A binder for this site on the Hpt protein of Sediminispirochaeta must cover leucines, alanines and other nonpolar groups on neighbouring helices, while accommodating the asparagines and basic residues among them. Burying the first kind is favourable, but burying the second is costly unless the binder replaces the hydrogen bonds they make with water.

The target sequence is: MRCMETIIHFDAAESALRLDRETLLMLLDAFFSTREDYIKPIKGAIESRDAEALRSEAHRLKGAANNLRVTKIGTLAQTLEKSSSDADPSLLLSTLEQIEVSFSAGEKELSVLKSEV

The starting binder is a nanobody: EVQLVESGGGVVQPGGSLRLSCAASGSIFNSYFAAWYRQAPGKQRELVALIYGDTFPESADSVKGRFTISRVNAKDTVYLQMNSLRPEDTALYYCYMIFGQGGENDAYWGQGTLVTVSS

Computed backbone of the complex, before any changes:
């Protein structure tokens, strides 16, 4: 079901990072609340056609997202990383929009996870 | 092989200050995340402070305003500045860091440094 796609694979992250629930929730909160520190440089790199900056910033987002098992964002960031030199800017911006939508969906999931304490 | 080495612990009077350090040895690359935990005798380990990336520190409510986590540019060294120390801050303090390039987690724990706050 399309609307049931999980953004935060919480149990996987908890196991992989060997963190208690409360710390993992704080780490996820830090990741989502600082989304603009990823989005702004990526958008700027696309708009300025700076492929090296785009690749570097996309790689950084991919690493952070995958480590937290926020794998939808990690996959989209990998797409930007791999397409940084070749893709039309409108396609890159469309991928960034999907990242932004996924951040918003994940923030809603995180709010629910925090209320279940 | 990465090892985290804490230092800076010791005995201090209430109201005093200490600065803890955690340095990575072995393969040194930028970490995404660092944290300080503590464990007092007979208690469960608890988070004290964390820093995500280079610039987004956060402290636990119990130490907010008194303890500050920070990082030094160009090295994976993390500090915990501990001010206005109280006897209840007595604990073994551990650092935790995540390294790596995605895919697999390179998460490491230090062995700890003891902080004793007593009159």
């Amino acid at each position: 079901m399309r609307c049931m796609e999980t953004i935060i694979h919480f149990d996987a992250a908890e196991s992989a990072l060997r963190l208690d629930r409360e710390t993992l929730l704080m780490l996820l909160d830090a990741f989502f609340s600082t989304r603009e520190d990823y989005i702004k440089p990526i958008k700027g790199a696309i708009e300025s056609r700076d492929a090296e900056a785009l690749r570097s910033e996309a790689h950084r987002l991919k690493g952070a997202a995958n480590n937290l098992r926020v794998t939808k964002i990690g996959t989209l960031a990998q797409t930007l990383e791999k397409s940084s030199s070749d893709a039309d800017p409108s396609l890159l911006l469309s991928t960034l929009e999907q990242i932004e939508v996924s951040f918003s969906a994940g923030e809603k999931e995180l709010s629910v996870l925090k209320s279940e304490v | 092989e990465v090892q985290l080495v804490e230092s800076g612990g010791g005995v201090v009077q209430p109201g005093g200050s200490l600065r803890l350090s955690c340095a990575a040895s072995g393969s040194i690359f930028n970490s995404y995340f660092a944290a300080w935990y503590r464990q007092a005798p007979g208690k469960q380990r608890e988070l004290v402070a964390l820093i995500y990336g280079d610039t987004f520190p956060e402290s636990a409510d119990s130490v907010k305003g008194r303890f500050t986590i920070s990082r030094v540019n160009a090295k994976d060294t993390v500090y915990l500045q501990m001010n206005s120390l109280r006897p209840e801050d007595t604990a073994l303090y551990y650092c935790y860091m995540i390294f790596g390039q995605g895919g697999e987690n390179d998460a490491y724990w230090g062995q700890g440094t003891l902080v004793t706050v007593s009159s």

All structures and binding outcomes here are model predictions, not assay measurements. Nanobody numbering is sequential along the chain. Each step edits the template, the best binder so far.

Given Y32→S in CDR1 and F99→V in CDR3, the first variant is expected to equal the template in binding. Y32 rests against the target's A64 and N67, whereas serine only grazes N67, as either residue at 99 does. The lost packing carries no evident cost in this pairing, and the template is unchanged.

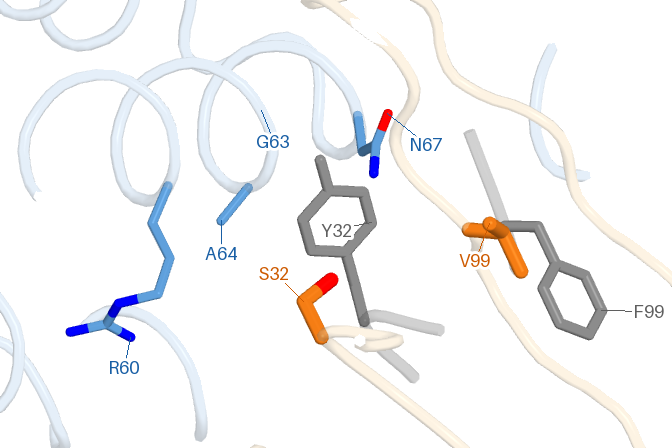
Y32→S and F99→V near target R60, G63, A64 and N67, with old side chains gray, new ones orange and target residues blue. In every panel, a dashed line is a polar contact in that particular model; the text goes by what most predictions agree on, which may be fewer bonds.

Per the model, Y108→E in CDR3 probably enhances recognition. The tyrosine has no stable contact, while glutamate just reaches the target's R18. Charge attraction may help, although no salt bridge appears. The edit enters the template.

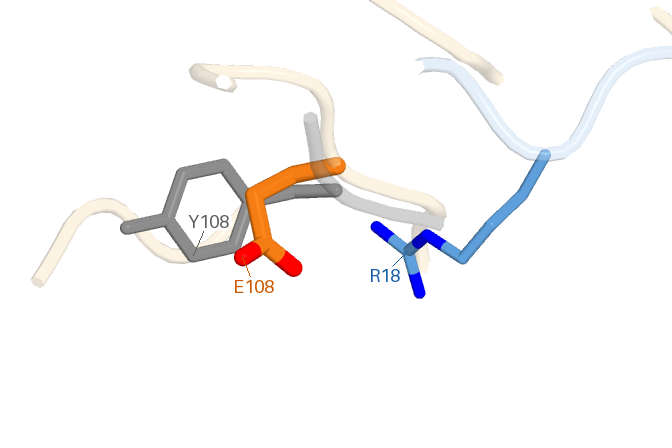
Y108→E beside target R18.

The predictions make T55→F and F56→V in CDR2, with Y96→V and I98→M in CDR3, a heavy loser for binding. In the template, F56 lies on target T34, I98 on L17 and N67, and Y96 on L19 while hydrogen bonding to the L17 backbone. The variant cannot be placed reliably, and no single edit can be blamed.

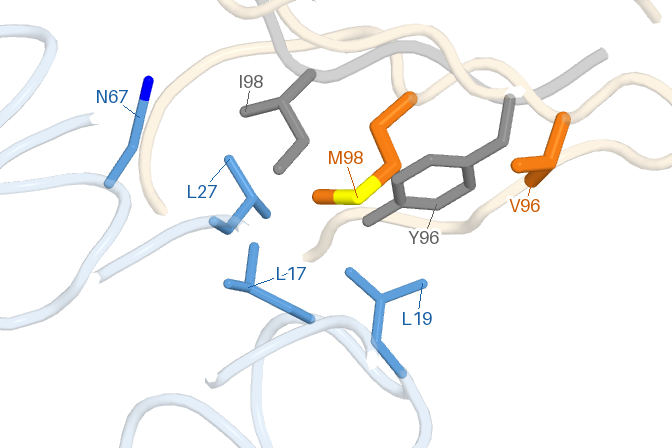
I98→M and Y96→V with target L17, L19, L27 and N67.

One would expect the Y96→I variant to bind more weakly than the template. Its placement is also uncertain. Isoleucine remains hydrophobic but lacks the ring and hydroxyl, suggesting that tyrosine's combination of packing on target L19 and bonding to the L17 backbone matters.

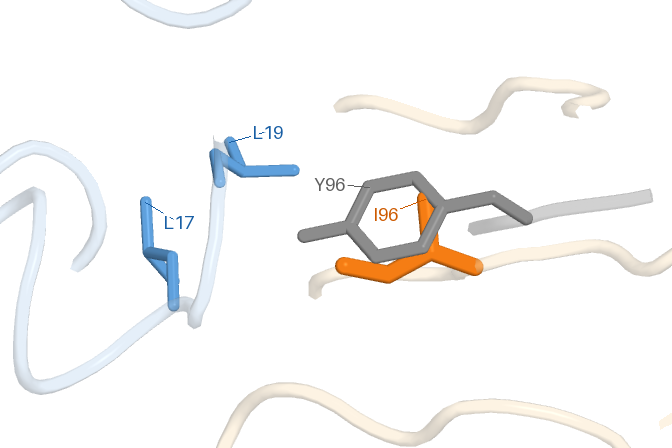
Y96→I beside target L17 and L19.

With Y52→Q in CDR2 and N105→Y in CDR3, predicted binding falls short of the template's. Y52 covers target L27, A30 and F31 and hydrogen bonds to Y38, while N105 has no regular partner. Glutamine plausibly suits that nonpolar patch poorly, but the model settles on no binding geometry.

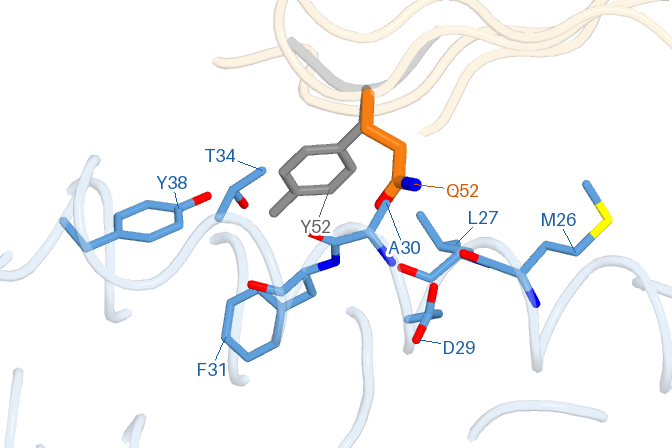
Y52→Q, overlaid on the earlier pose, with target L27, A30, F31 and Y38.

Together, Y32→L, Y52→L, Y96→L and G102→L probably impair modelled recognition. The tyrosines hydrogen bond to target N67, Y38 and L17 respectively, which leucine side chains cannot do, and G102 in CDR3 skirts G63, N66 and N67. No dependable complex emerges to distinguish the effects.

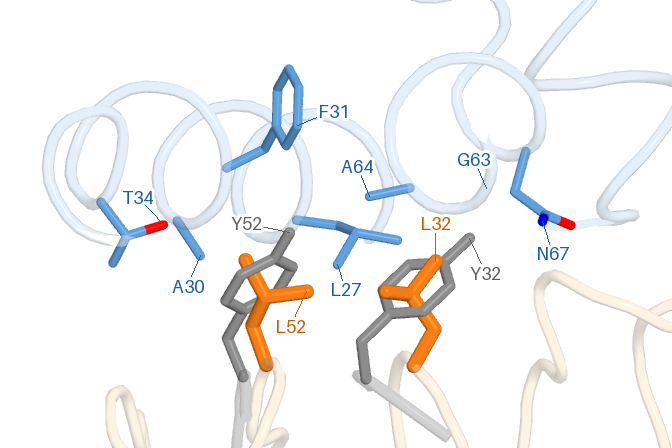
Y52→L and Y32→L with target L27, F31, A64 and N67.

The pair Y52→M and N105→S is a predicted loser for binding. Methionine still covers target L27, A30 and F31 but forfeits the bond to Y38. Serine gains a hydrogen bond to target N67 as the binder's F99 backbone loses one, so the missing tyrosine may account for the deficit.

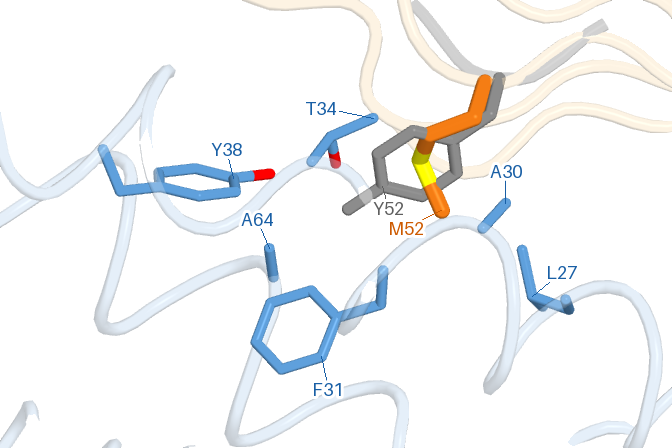
Y52→M with target L27, A30, F31 and Y38.

A variant combining P57→I in CDR2 with F99→L, G102→D and N105→S should, by prediction, bind more tightly. S105 hydrogen bonds to target N67 and R69, and D102 brings a negative charge near H59 and K62. Position 57 stays off the interface, and 99 loses its backbone bond to N67. The new polar pairings are a plausible cause, though none is isolated, and all four edits are carried forward.

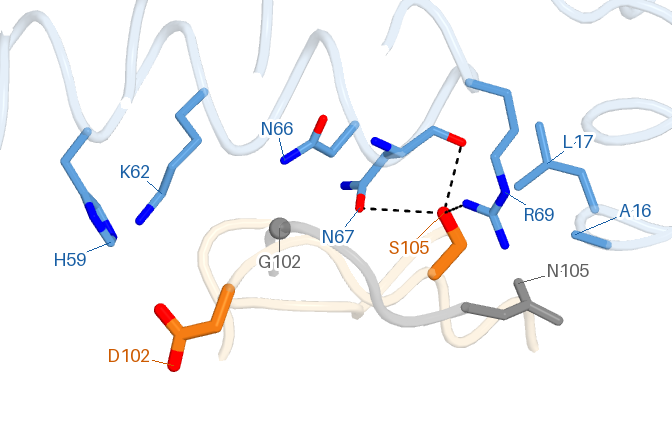
N105→S and G102→D with target H59, K62, N67 and R69.

Given T55→I, F56→L, Y96→K and G100→T, the variant is expected to fall far short of the template in binding. I55 gains packing on target T34, D37 and Y38, and K96 bonds to the R18 backbone instead of L17. However, the binder shifts, and its framework Y37 loses hydrogen bonds to target D20 and T23. Local gains apparently do not offset the rearrangement.

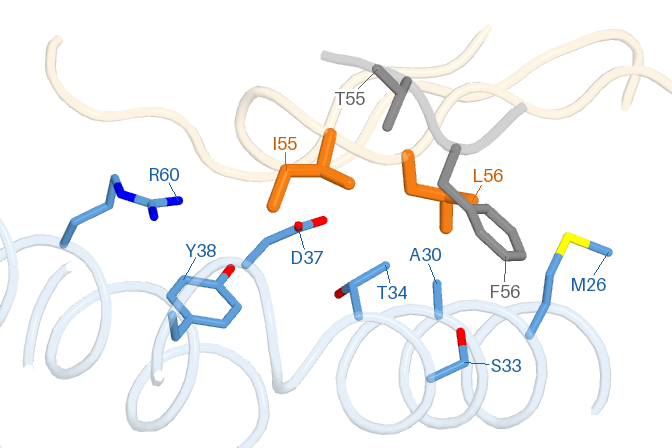
F56→L and T55→I with target A30, T34, D37 and Y38.

According to the model, Y32→F probably enhances recognition. The ring moves from target R60 and A64 to A64, N67 and L68, and the binder's G100 and G103 backbones gain hydrogen bonds to N67 and R69. Removing the hydroxyl may let the ring settle on a less polar surface. F32 joins the template.

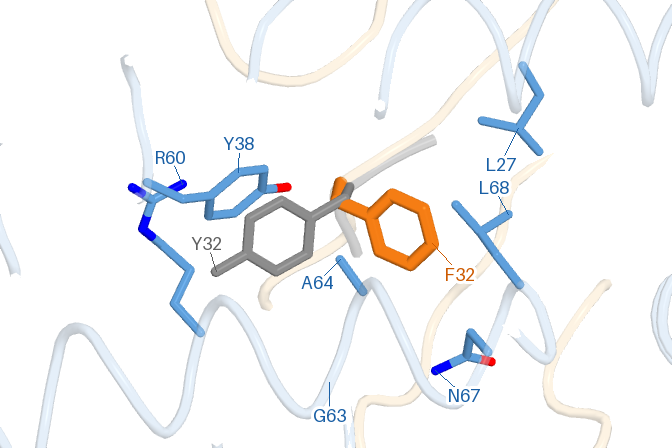
Y32→F with target R60, A64, N67 and L68.

F33→W in CDR1 is predicted to be a heavy loser for binding. Either ring touches target L27, but with tryptophan the binder's F32 leaves N67 and L68, and its D102 approaches the like-charged target E81. The larger ring seems to unseat its neighbours.

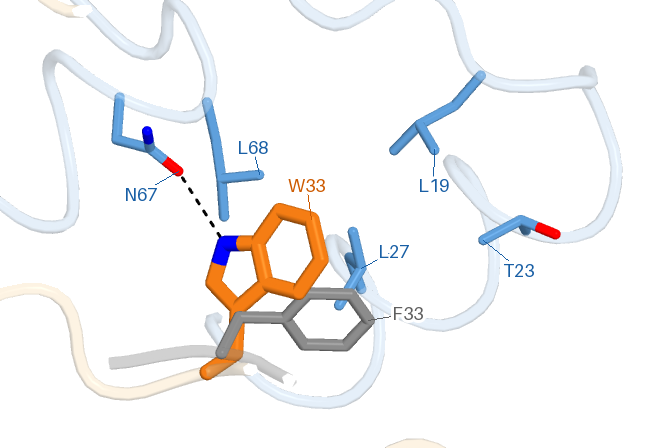
F33→W with target L19, L27, N67 and L68.

One would expect F33→M, F56→Q, G103→N and S105→M together to weaken binding. M33 retains target L27, but Q56 gives up A30 and T34, and N103 loses the backbone bond to R69. M105 exchanges a hydrogen bond to A16 for packing on L17 and N67. Any of these could contribute.

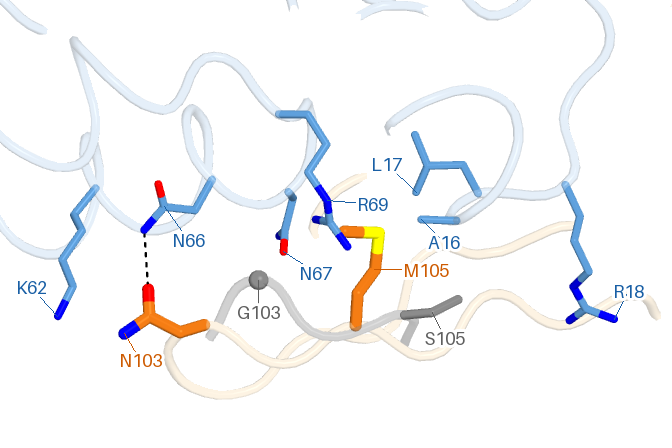
S105→M and G103→N with target A16, L17, N67 and R69.

With Y52→M alone, computed binding falls far short of the template's. Methionine reaches target A30, F31 and T34, but loses L27 and both packing and hydrogen bonding with Y38. A flexible hydrophobic chain apparently cannot replace a ring bearing a hydroxyl here.

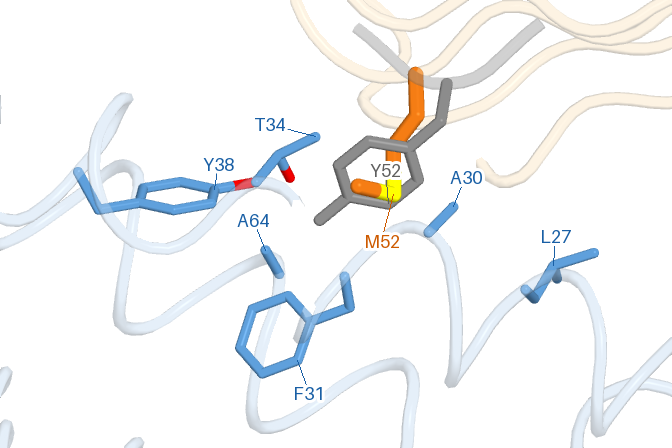
Y52→M with target L27, F31, T34 and Y38.

Per the model, F33→I probably impairs recognition severely. Contact with target L27 survives, yet the binder's F32, Y37 and F56 lose packing on L68, T23 and T34 respectively. Since tryptophan also fares badly, phenylalanine's particular shape may position the surrounding interface.

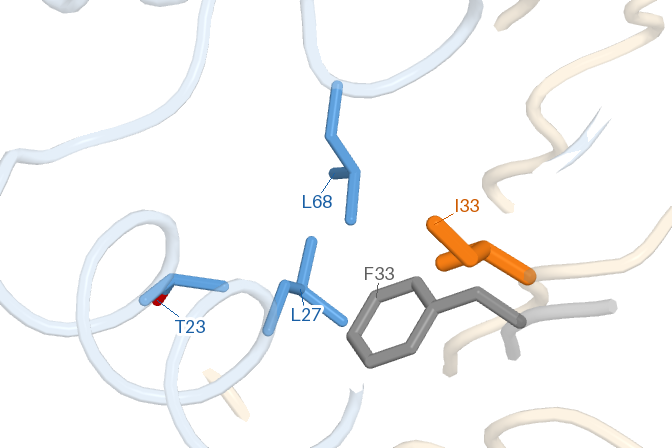
F33→I with target T23, L27 and L68.

The predictions make E58→Y in CDR2, with I98→F, a winner for binding. Y58 adds target T23 to its M26 contact, and F98 adds A16 to L17 and N67. The binder repositions, bringing its F33 onto L17 and L19, while its F32 trades packing on N67 and L68 for a backbone bond to N67. Broader aromatic coverage may explain the joint gain, and both edits are kept.

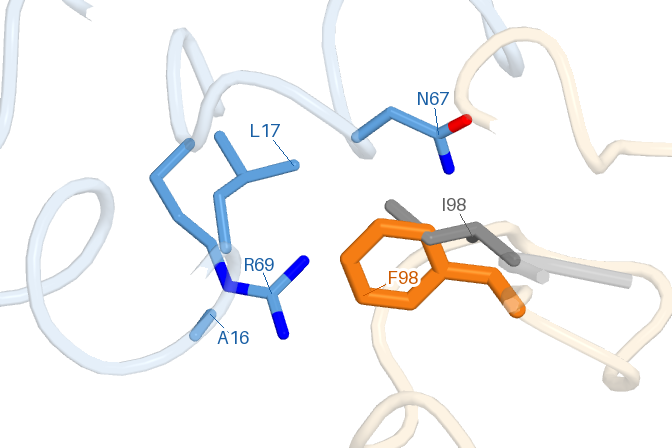
I98→F, with the old binder overlaid on the new pose, beside target A16, L17, N67 and R69.

The variant with Y52→N, Y96→N, S105→T and A107→G is expected to bind far more weakly. In the repositioned template, Y52 lies on target L27, A64 and L68, and Y96 on L17 and R18, each also hydrogen bonding. The asparagines, presumably too short, keep none of this. T105 loses the backbone bond to R69, and the binder shifts again.

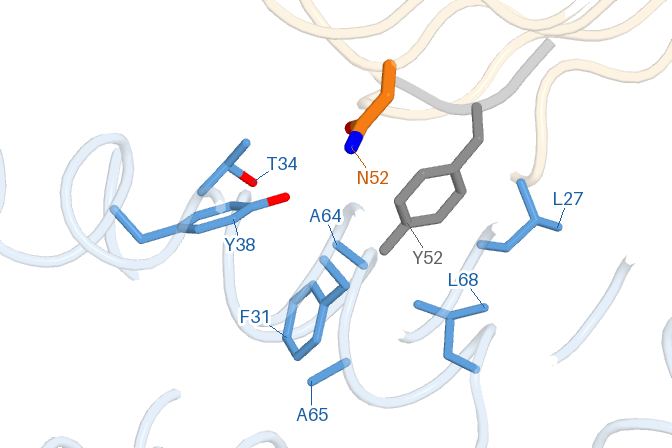
Y52→N with target L27, T34, Y38, A64 and L68.

Given I28→D and S31→I in CDR1, predicted binding falls far below the template's. Position 28 is off the interface, and S31 merely brushes target N67, so their contacts do not explain the result. The effect may be indirect, since the binder moves and its F32 and F33 lose their backbone bonds to N67.

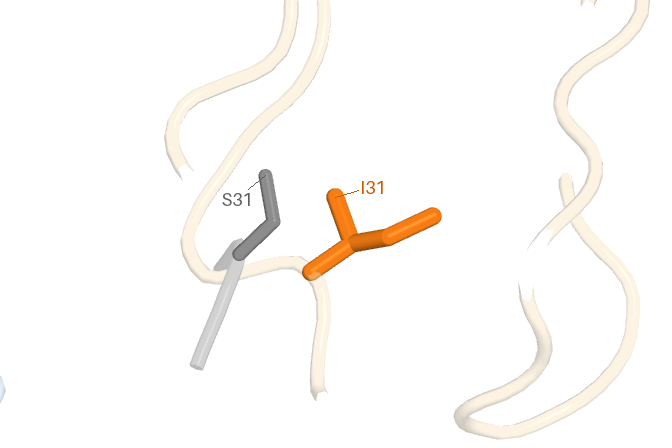
S31→I, with the old binder overlaid on the new pose and no target residue close enough to draw.

Combining F33→I with G103→D probably does severe damage to modelled recognition. Isoleucine keeps target L17 and L27 but loses L19 and N67, while D103 loses glycine's backbone bonds to N67 and R69. The binder's Y37 also releases L17 and R18. Because F33→I is already unfavourable alone, the aspartate's share is unclear.

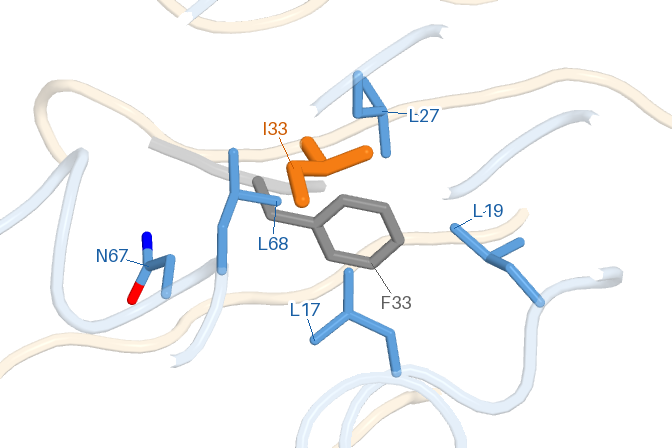
F33→I with target L17, L19, L27 and N67.

The set F56→Y, F98→L, G103→S and S105→T is a heavy predicted loser for binding. Y56 loses target M26, L98 loses A16, and positions 103 and 105 give up their backbone bonds to the N67–R69 stretch. These conservative edits may disturb a CDR3 conformation that depends on glycine's flexibility.

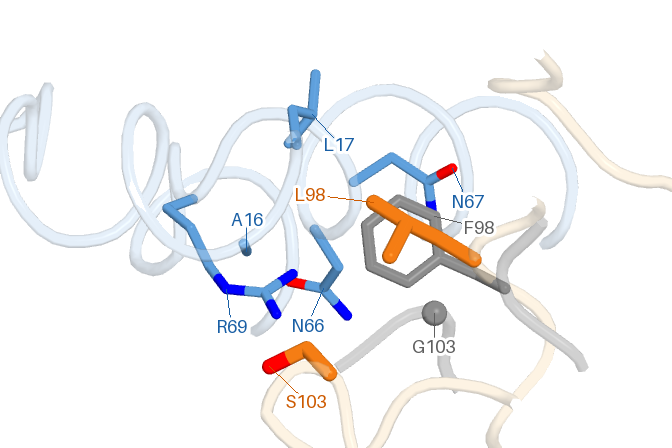
F98→L and G103→S with target A16, L17, N67 and R69.

The best design carries Y32→F, P57→I, E58→Y, I98→F, F99→L, G102→D, N105→S and Y108→E, and is predicted to bind far better than the start, with a confidently modelled interface.

Its sequence is: EVQLVESGGGVVQPGGSLRLSCAASGSIFNSFFAAWYRQAPGKQRELVALIYGDTFIYSADSVKGRFTISRVNAKDTVYLQMNSLRPEDTALYYCYMFLGQDGESDAEWGQGTLVTVSS

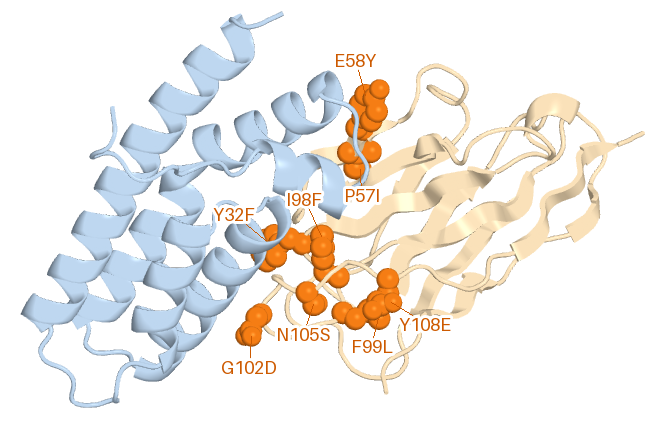
The final complex, with the target pale blue, the binder pale orange and side chains that differ from the start as orange spheres.

The predictions favour aromatic side chains of particular shapes over this target's nonpolar surface. Single edits support phenylalanine at binder position 32, over target R60, G63 and A64, and at 33, among L17, L19, L27 and N67. They support tyrosine at 52 and 96, where packing accompanies hydrogen bonds to the target backbone, finally at A64 and A16. F56, Y58 and F98 extend the coverage, although their evidence comes from combined edits.

At the polar edge, the predictions favour acidic residues near basic ones, with the binder's D102 forming a salt bridge to K62 and E108 placed toward R18. They also favour retaining G103 and S105, whose backbones bond to the target's N67–R69 stretch. The changes to avoid are replacing either key tyrosine with an aliphatic or polar residue, enlarging or shrinking F33, and assuming that CDR1 positions with little target contact are free to vary.